Variants of a minibinder against an Enterococcus cecorum LytTR family protein

Target, a LytTR family DNA-binding domain-containing protein: MKIPLKNLRYIESNGMHKIRFVGPNLQYEFYLPLNQVEVLHEGLLRIHRSFIVNKHAVKDVSRGKRIVQLKDNTLLPLSRTYFSKVIDDLEKVCQ

Starting minibinder, 65 residues: QKLGDKIYQKGKKEGISQKVAAIAILILLMSDTINEAINLIKKKAKKMPKDKDTVEEAIKVIEQY

Here is the predicted structure of the unmutated complex.
Amino acid sequence: MKIPLKNLRYIESNGMHKIRFVGPNLQYEFYLPLNQVEVLHEGLLRIHRSFIVNKHAVKDVSRGKRIVQLKDNTLLPLSRTYFSKVIDDLEKVCQ
Amino acid sequence: QKLGDKIYQKGKKEGISQKVAAIAILILLMSDTINEAINLIKKKAKKMPKDKDTVEEAIKVIEQY
């Protein structure tokens, strides 16, 4: 086994139970709600009602600006509902 | 990636369910090894009996390749 498979950056929802897996060279779409996906891997973190991120893709979090910045510099919104969980989970990942 | 694309196409042709295809592809995308991903999701499936059968079907799809 020689090829790393961690290409997922984030998952987004259109609010009508359609989700898209986003990352380099990825364009997978499914008719599923985010809540059925977010529990499937401990590396997934819900940050917004419309977004789940891969924790290993996260570069920084700004509570004041309400954004999560990914290592490819993508900016995603961070909702108040998820602030505490996001901060707790990312402190476990960040050095 | 080649395996994920095959699974995705089977889901589009309704050879496997959308949920099964999504779970299988997520496992492939989130892990360094397929065995690592399967072990972790099996533990999660046992704690979520409502989704257990769907998760096990996704594991079988991955193991066929």

The site is a largely hydrophobic surface of the target. Its strands supply Phe21, Leu26, Tyr28, Phe30 and Leu44, a helix supplies Leu40, and loops add Leu8, Leu32 and His41. The binder lays helix 2 across this surface, while Asp5 and Tyr8 of its helix 1 meet the strand around target Tyr28. All structures and outcomes here are computed rather than measured, so the effects on binding may not hold. Each variant is compared with the parent, the best design up to that point.

1. The edit is methionine 30 to leucine, in binder helix 2. Met30 lies against target Leu8, His41, Gly43, Leu44 and Asn54. The prediction is about level with the parent, so Met30 stays. Leucine keeps only His41 and Leu44, and binder Tyr8 stops packing against target Glu29, which suggests that methionine's longer reach is dispensable.

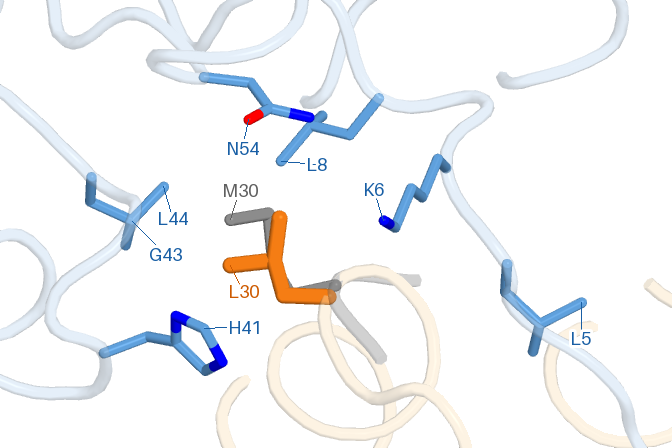
Methionine 30 to leucine, with the old side chain in gray, the new one in orange, and target residues including Leu8, His41 and Leu44 in blue. In every panel, a dashed line is a polar contact in that particular model; the description keeps to bonds found in a majority of the models.

2. Helix 2 takes two edits, alanine 21 to isoleucine and leucine 28 to phenylalanine. Ala21 grazes target Phe30, and Leu28 has no lasting target contact. Expected affinity hardly moves, and neither edit is kept. Ile21 rests on Phe30 and Phe28 brushes target Ile3, while binder Tyr8 again loses its packing with Glu29. The extra hydrophobic bulk brings no evident net benefit.

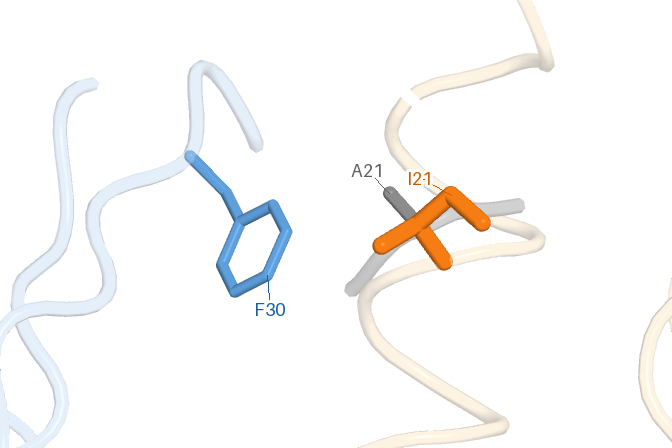
Alanine 21 to isoleucine, beside target Phe30.

3. This variant pairs aspartate 32 to threonine, in a loop, with isoleucine 41 to valine, in helix 3. Asp32 lightly touches target Met1, Ile3 and Lys6, whereas Ile41 has no regular partner on the target. It is an equivalent predicted binder, and the parent stands. Thr32 forms a backbone hydrogen bond with target Ile3, apparently of little net value, and Val41 remains uninvolved.

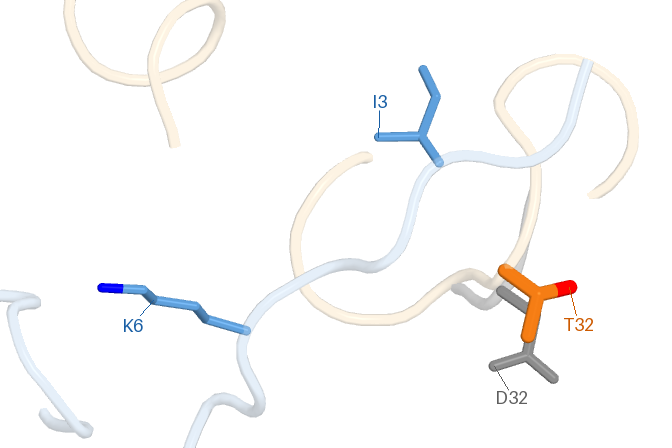
Aspartate 32 to threonine, with target Ile3 and Lys6.

4. In the middle of helix 2, the edit is leucine 26 to lysine. Leu26 nestles among target Phe21, Leu40 and Leu44. The change is predicted to destabilize the complex and is dropped. The variant cannot be placed reliably on the target, so its contacts are unknown, but burying a charge among nonpolar side chains is a likely cost.

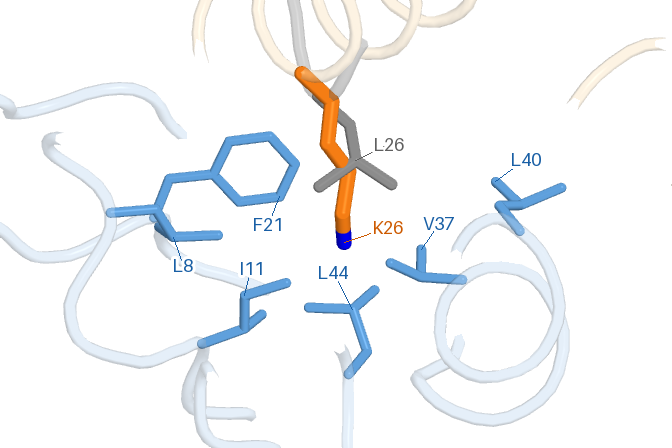
Leucine 26 to lysine, laid onto the parent's pose, with target Phe21, Leu40 and Leu44.

5. Just after helix 2, the edit is serine 31 to threonine. Ser31 makes glancing contact with target Leu5. Predicted binding is essentially unchanged, and serine stays. Thr31 only skims target Leu5 and His41, so its extra methyl group probably buries little surface.

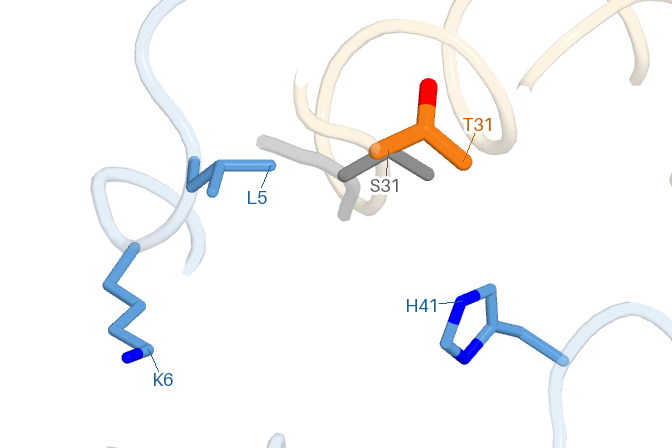
Serine 31 to threonine, near target Leu5, Lys6 and His41.

6. The loop after helix 3 takes the edit methionine 48 to phenylalanine. Met48 just reaches target Val39. The variant ties with the parent in the prediction and is set aside. The ring touches Val39 just as lightly, as might be expected at the rim of the site.

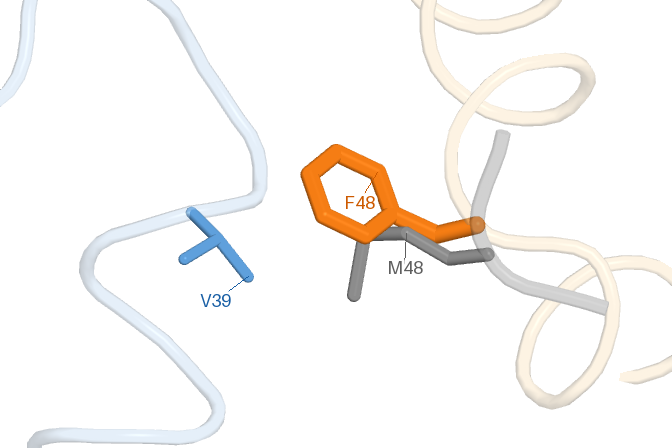
Methionine 48 to phenylalanine, beside target Val39.

7. The edit is leucine 26 to glutamine, again replacing the side chain that meets target Phe21, Leu40 and Leu44. This is a poorer predicted binder, so Leu26 remains. No dependable binding geometry emerges. Glutamine is polar but neutral, so together with lysine it suggests that the problem goes beyond charge to the loss of a fitting hydrophobic side chain.

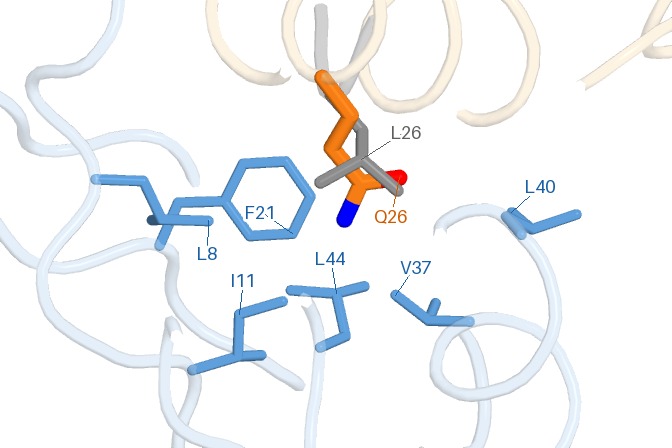
Leucine 26 to glutamine, overlaid on the parent's pose, with target Phe21, Leu40 and Leu44.

8. The edit aspartate 32 to glutamate lengthens a loop residue in faint contact with target Met1, Ile3 and Lys6. Affinity is expected to stay much the same, and Asp32 is retained. Glu32 merely brushes target Lys2. As with threonine, the position appears tolerant.

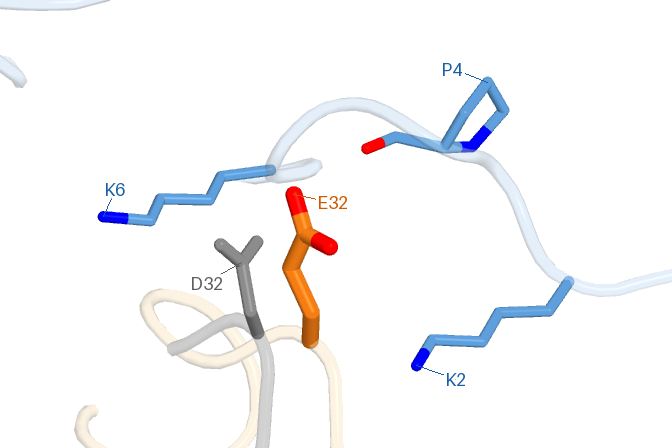
Aspartate 32 to glutamate, with target Lys2, Pro4 and Lys6.

9. Near the start of helix 1, the edit is glycine 4 to proline. Gly4 scarcely reaches target Tyr28. The variant comes out ahead in the prediction and becomes the parent. Binder Pro4 now sits against Tyr28, although binder Tyr8 gives up its packing with target Glu29. Proline is well tolerated in a helix's first turn, and it may both stiffen the backbone and offer the aromatic ring a compact surface.

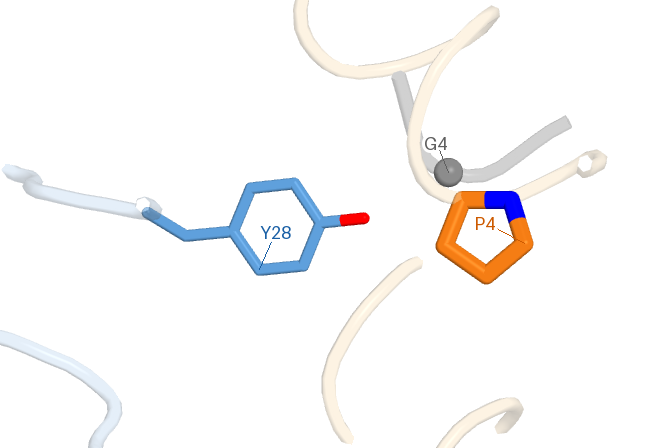
Glycine 4 to proline, beside target Tyr28.

10. In helix 4, the edit is valine 55 to phenylalanine. Val55 makes no persistent contact with the target. The change is expected to enhance affinity greatly and is carried forward. Phe55 reaches target Leu40, which binder helix 2 already contacts. The larger side chain probably spans a gap that valine cannot, burying this leucine more fully.

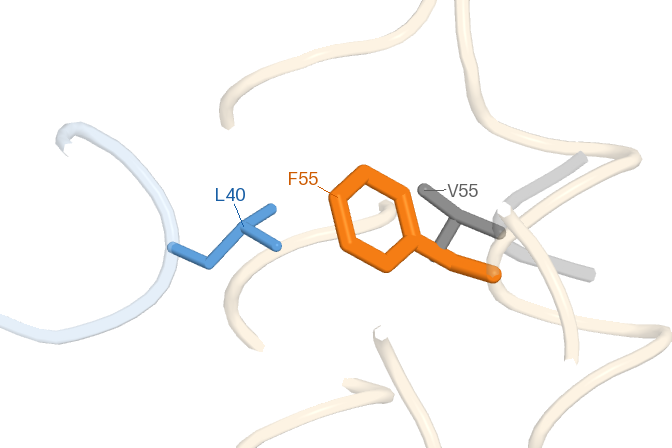
Valine 55 to phenylalanine, beside target Leu40.

11. Early in helix 2, the edit is glutamine 18 to glutamate. Gln18 leans on target Phe30 and hydrogen bonds to the backbone of target Tyr31. The prediction shows no real difference, so Gln18 stays. Glu18 keeps both interactions and adds target Leu32, while binder Leu40 loses contact with target His41. Similar shape seems to matter more here than charge.

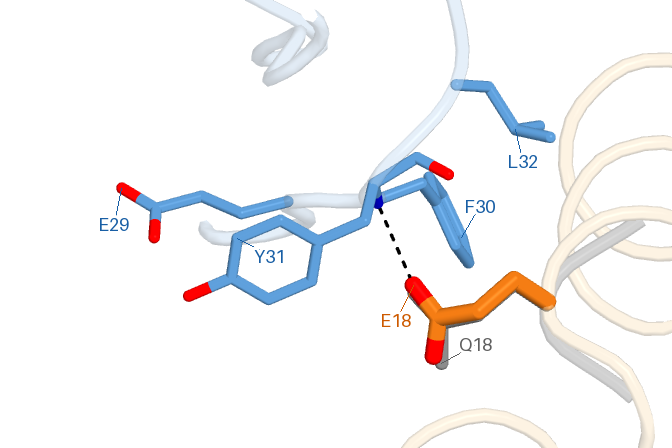
Glutamine 18 to glutamate, with target Phe30, Tyr31 and Leu32.

12. The edit is proline 4 to methionine, where the binder's proline rests on target Tyr28. The variant comes out far behind in the prediction, and proline is kept. Met4 still contacts Tyr28, and binder Tyr8 regains its packing with target Glu29. However, binder Asp5 loses its backbone hydrogen bond and packing with Tyr28, and binder Leu29 also leaves that ring. A long, flexible side chain seems to unsettle its neighbours' contacts.

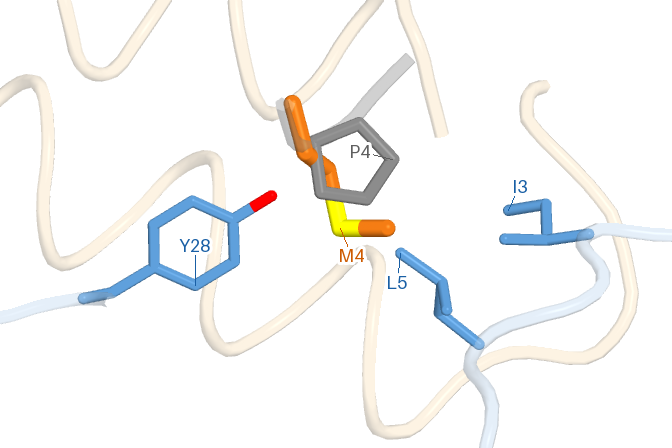
Proline 4 to methionine, with target Ile3, Leu5 and Tyr28.

13. In helix 2, the edit is isoleucine 27 to phenylalanine. Ile27 lies against target Leu40 and His41. The edit is predicted to stabilize the complex and joins the parent. Phe27 keeps the same partners, and His41 gains contact with binder Leu26 while losing it with binder Leu40. The broad ring may cover the leucine and histidine better than a branched side chain does.

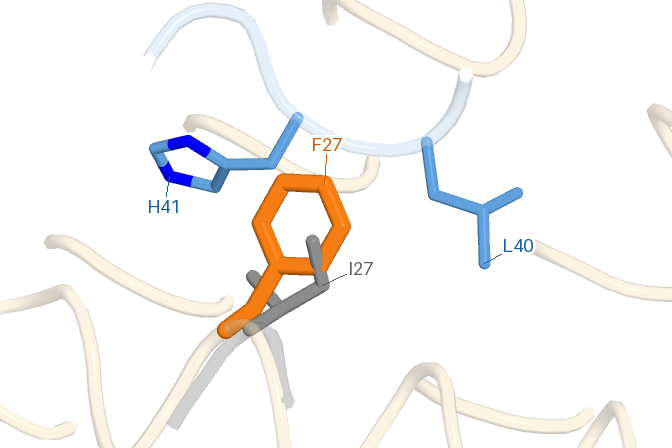
Isoleucine 27 to phenylalanine, with target Leu40 and His41.

14. This variant combines lysine 2 to serine, near the binder's N terminus, with alanine 21 to threonine, in helix 2. Lys2 grazes target Pro4, and Ala21 grazes target Phe30. It is a better predicted binder, and both edits are carried forward. Ser2 lightly touches target Tyr28, Thr21 settles on Phe30 as binder Ile25 leaves it, and binder Leu29 gains a backbone hydrogen bond with target Leu8. Neither edit can be credited alone, especially since isoleucine at 21 also reaches Phe30 in variant 2 without a gain.

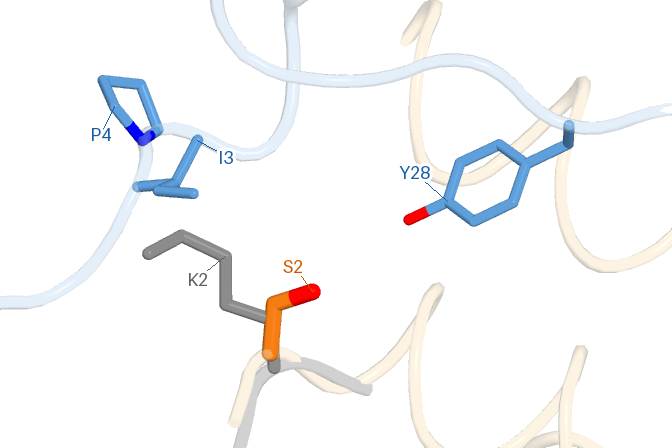
Lysine 2 to serine, with target Ile3, Pro4 and Tyr28.

15. Late in helix 2, the edit is leucine 29 to glycine. Leu29 contacts target Leu8, Leu26 and Tyr28, and its backbone hydrogen bonds with those of target Asn7 and Leu8. Predicted affinity holds roughly steady, and the parent keeps leucine. Gly29 loses the side-chain packing but preserves the hydrogen bonds. These may be the position's main contribution, though the contacts do not explain why the lost packing costs so little.

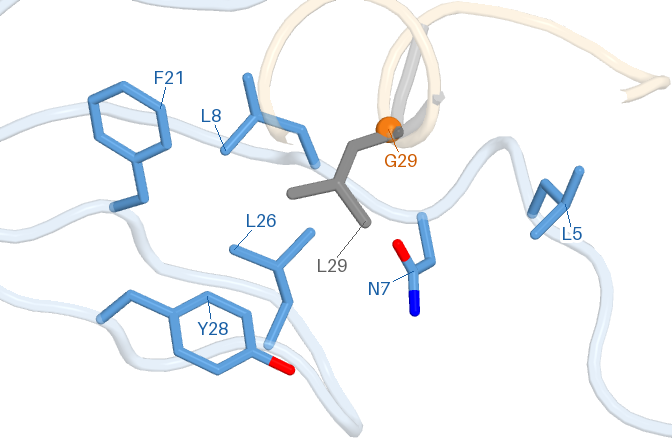
Leucine 29 to glycine, with target Asn7, Leu8, Leu26 and Tyr28.

16. The edits are serine 2 to leucine and, in helix 3, isoleucine 34 to methionine. Ser2 and Ile34 make only marginal contact with target Tyr28 and Leu5, respectively. The variant draws level in the prediction and is not adopted. Leu2 meets target Lys2 and Met34 meets target Ile3. Binder Leu3 also gains target Met1 and Ile3, and binder Pro4 gains target Pro4. All these partners lie at the target's N terminus, which may be too mobile to reward packing.

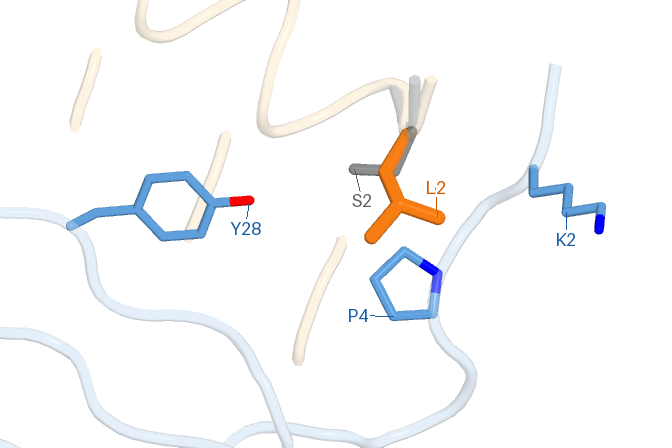
Serine 2 to leucine, with target Lys2, Pro4 and Tyr28.

17. In helix 2, the edit is alanine 22 to isoleucine. Ala22 sits against target Phe30. The complex is predicted to be about as stable as before, so alanine stays. Ile22 keeps Phe30 and adds target Leu32, but binder Gln18 loses Leu32, Phe55 loses target Leu40, and Leu29 loses its backbone bond to target Leu8. The local gain is plausibly offset by these losses.

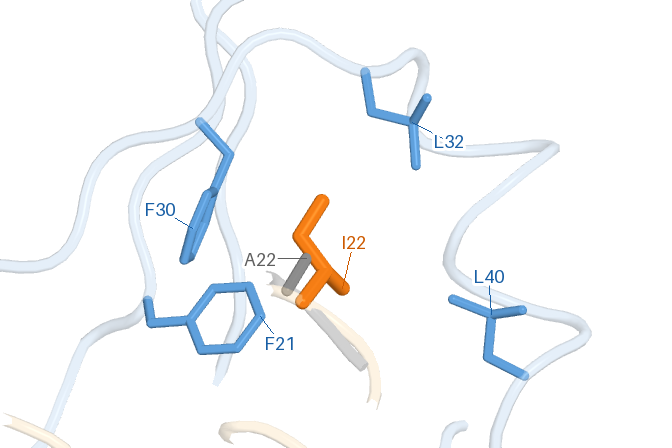
Alanine 22 to isoleucine, with target Phe21, Phe30, Leu32 and Leu40.

The best design overall is variant 14, a far better predicted binder than the start, with a confidently modelled interface. It carries lysine 2 to serine, glycine 4 to proline, alanine 21 to threonine, isoleucine 27 to phenylalanine and valine 55 to phenylalanine.

Final sequence: QSLPDKIYQKGKKEGISQKVTAIAILFLLMSDTINEAINLIKKKAKKMPKDKDTFEEAIKVIEQY

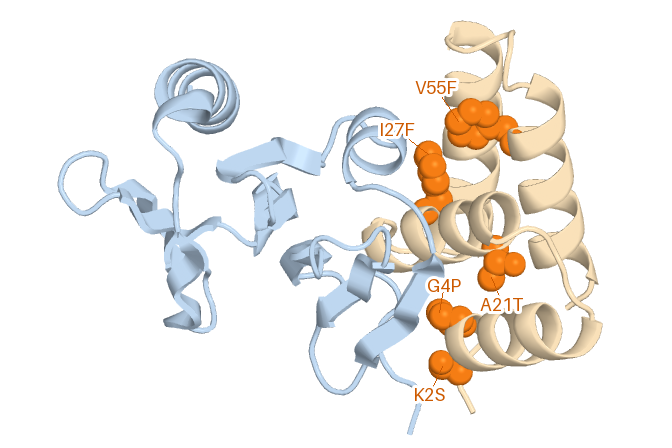
The whole final complex, with the target in pale blue, the binder in pale orange and the side chains that differ from the start as orange spheres.

The predictions favor a hydrophobic face on binder helix 2, with Leu26 seated among target Phe21, Leu40 and Leu44. They also favor phenylalanines at binder positions 27 and 55, both against target Leu40, with the larger gain at 55. At target Tyr28 they prefer a compact, rigid proline at position 4, next to hydrogen-bonding Asp5 and aromatic Tyr8. Binder Gln18, Thr21 and Ala22 cover target Phe30, although Thr21 is supported only in combination with Ser2.

Polar contacts line the modelled rim. Binder residues 29 and 31 pair their backbones with the target loop from Lys6 to Leu8, and binder Asp32 and Lys47 form salt bridges with target Lys6 and Glu42, respectively. The predictions argue against a polar or charged side chain at 26 and against methionine at 4, and they offer little for extra bulk at 22 or 48 or for more contact with the target's N terminus.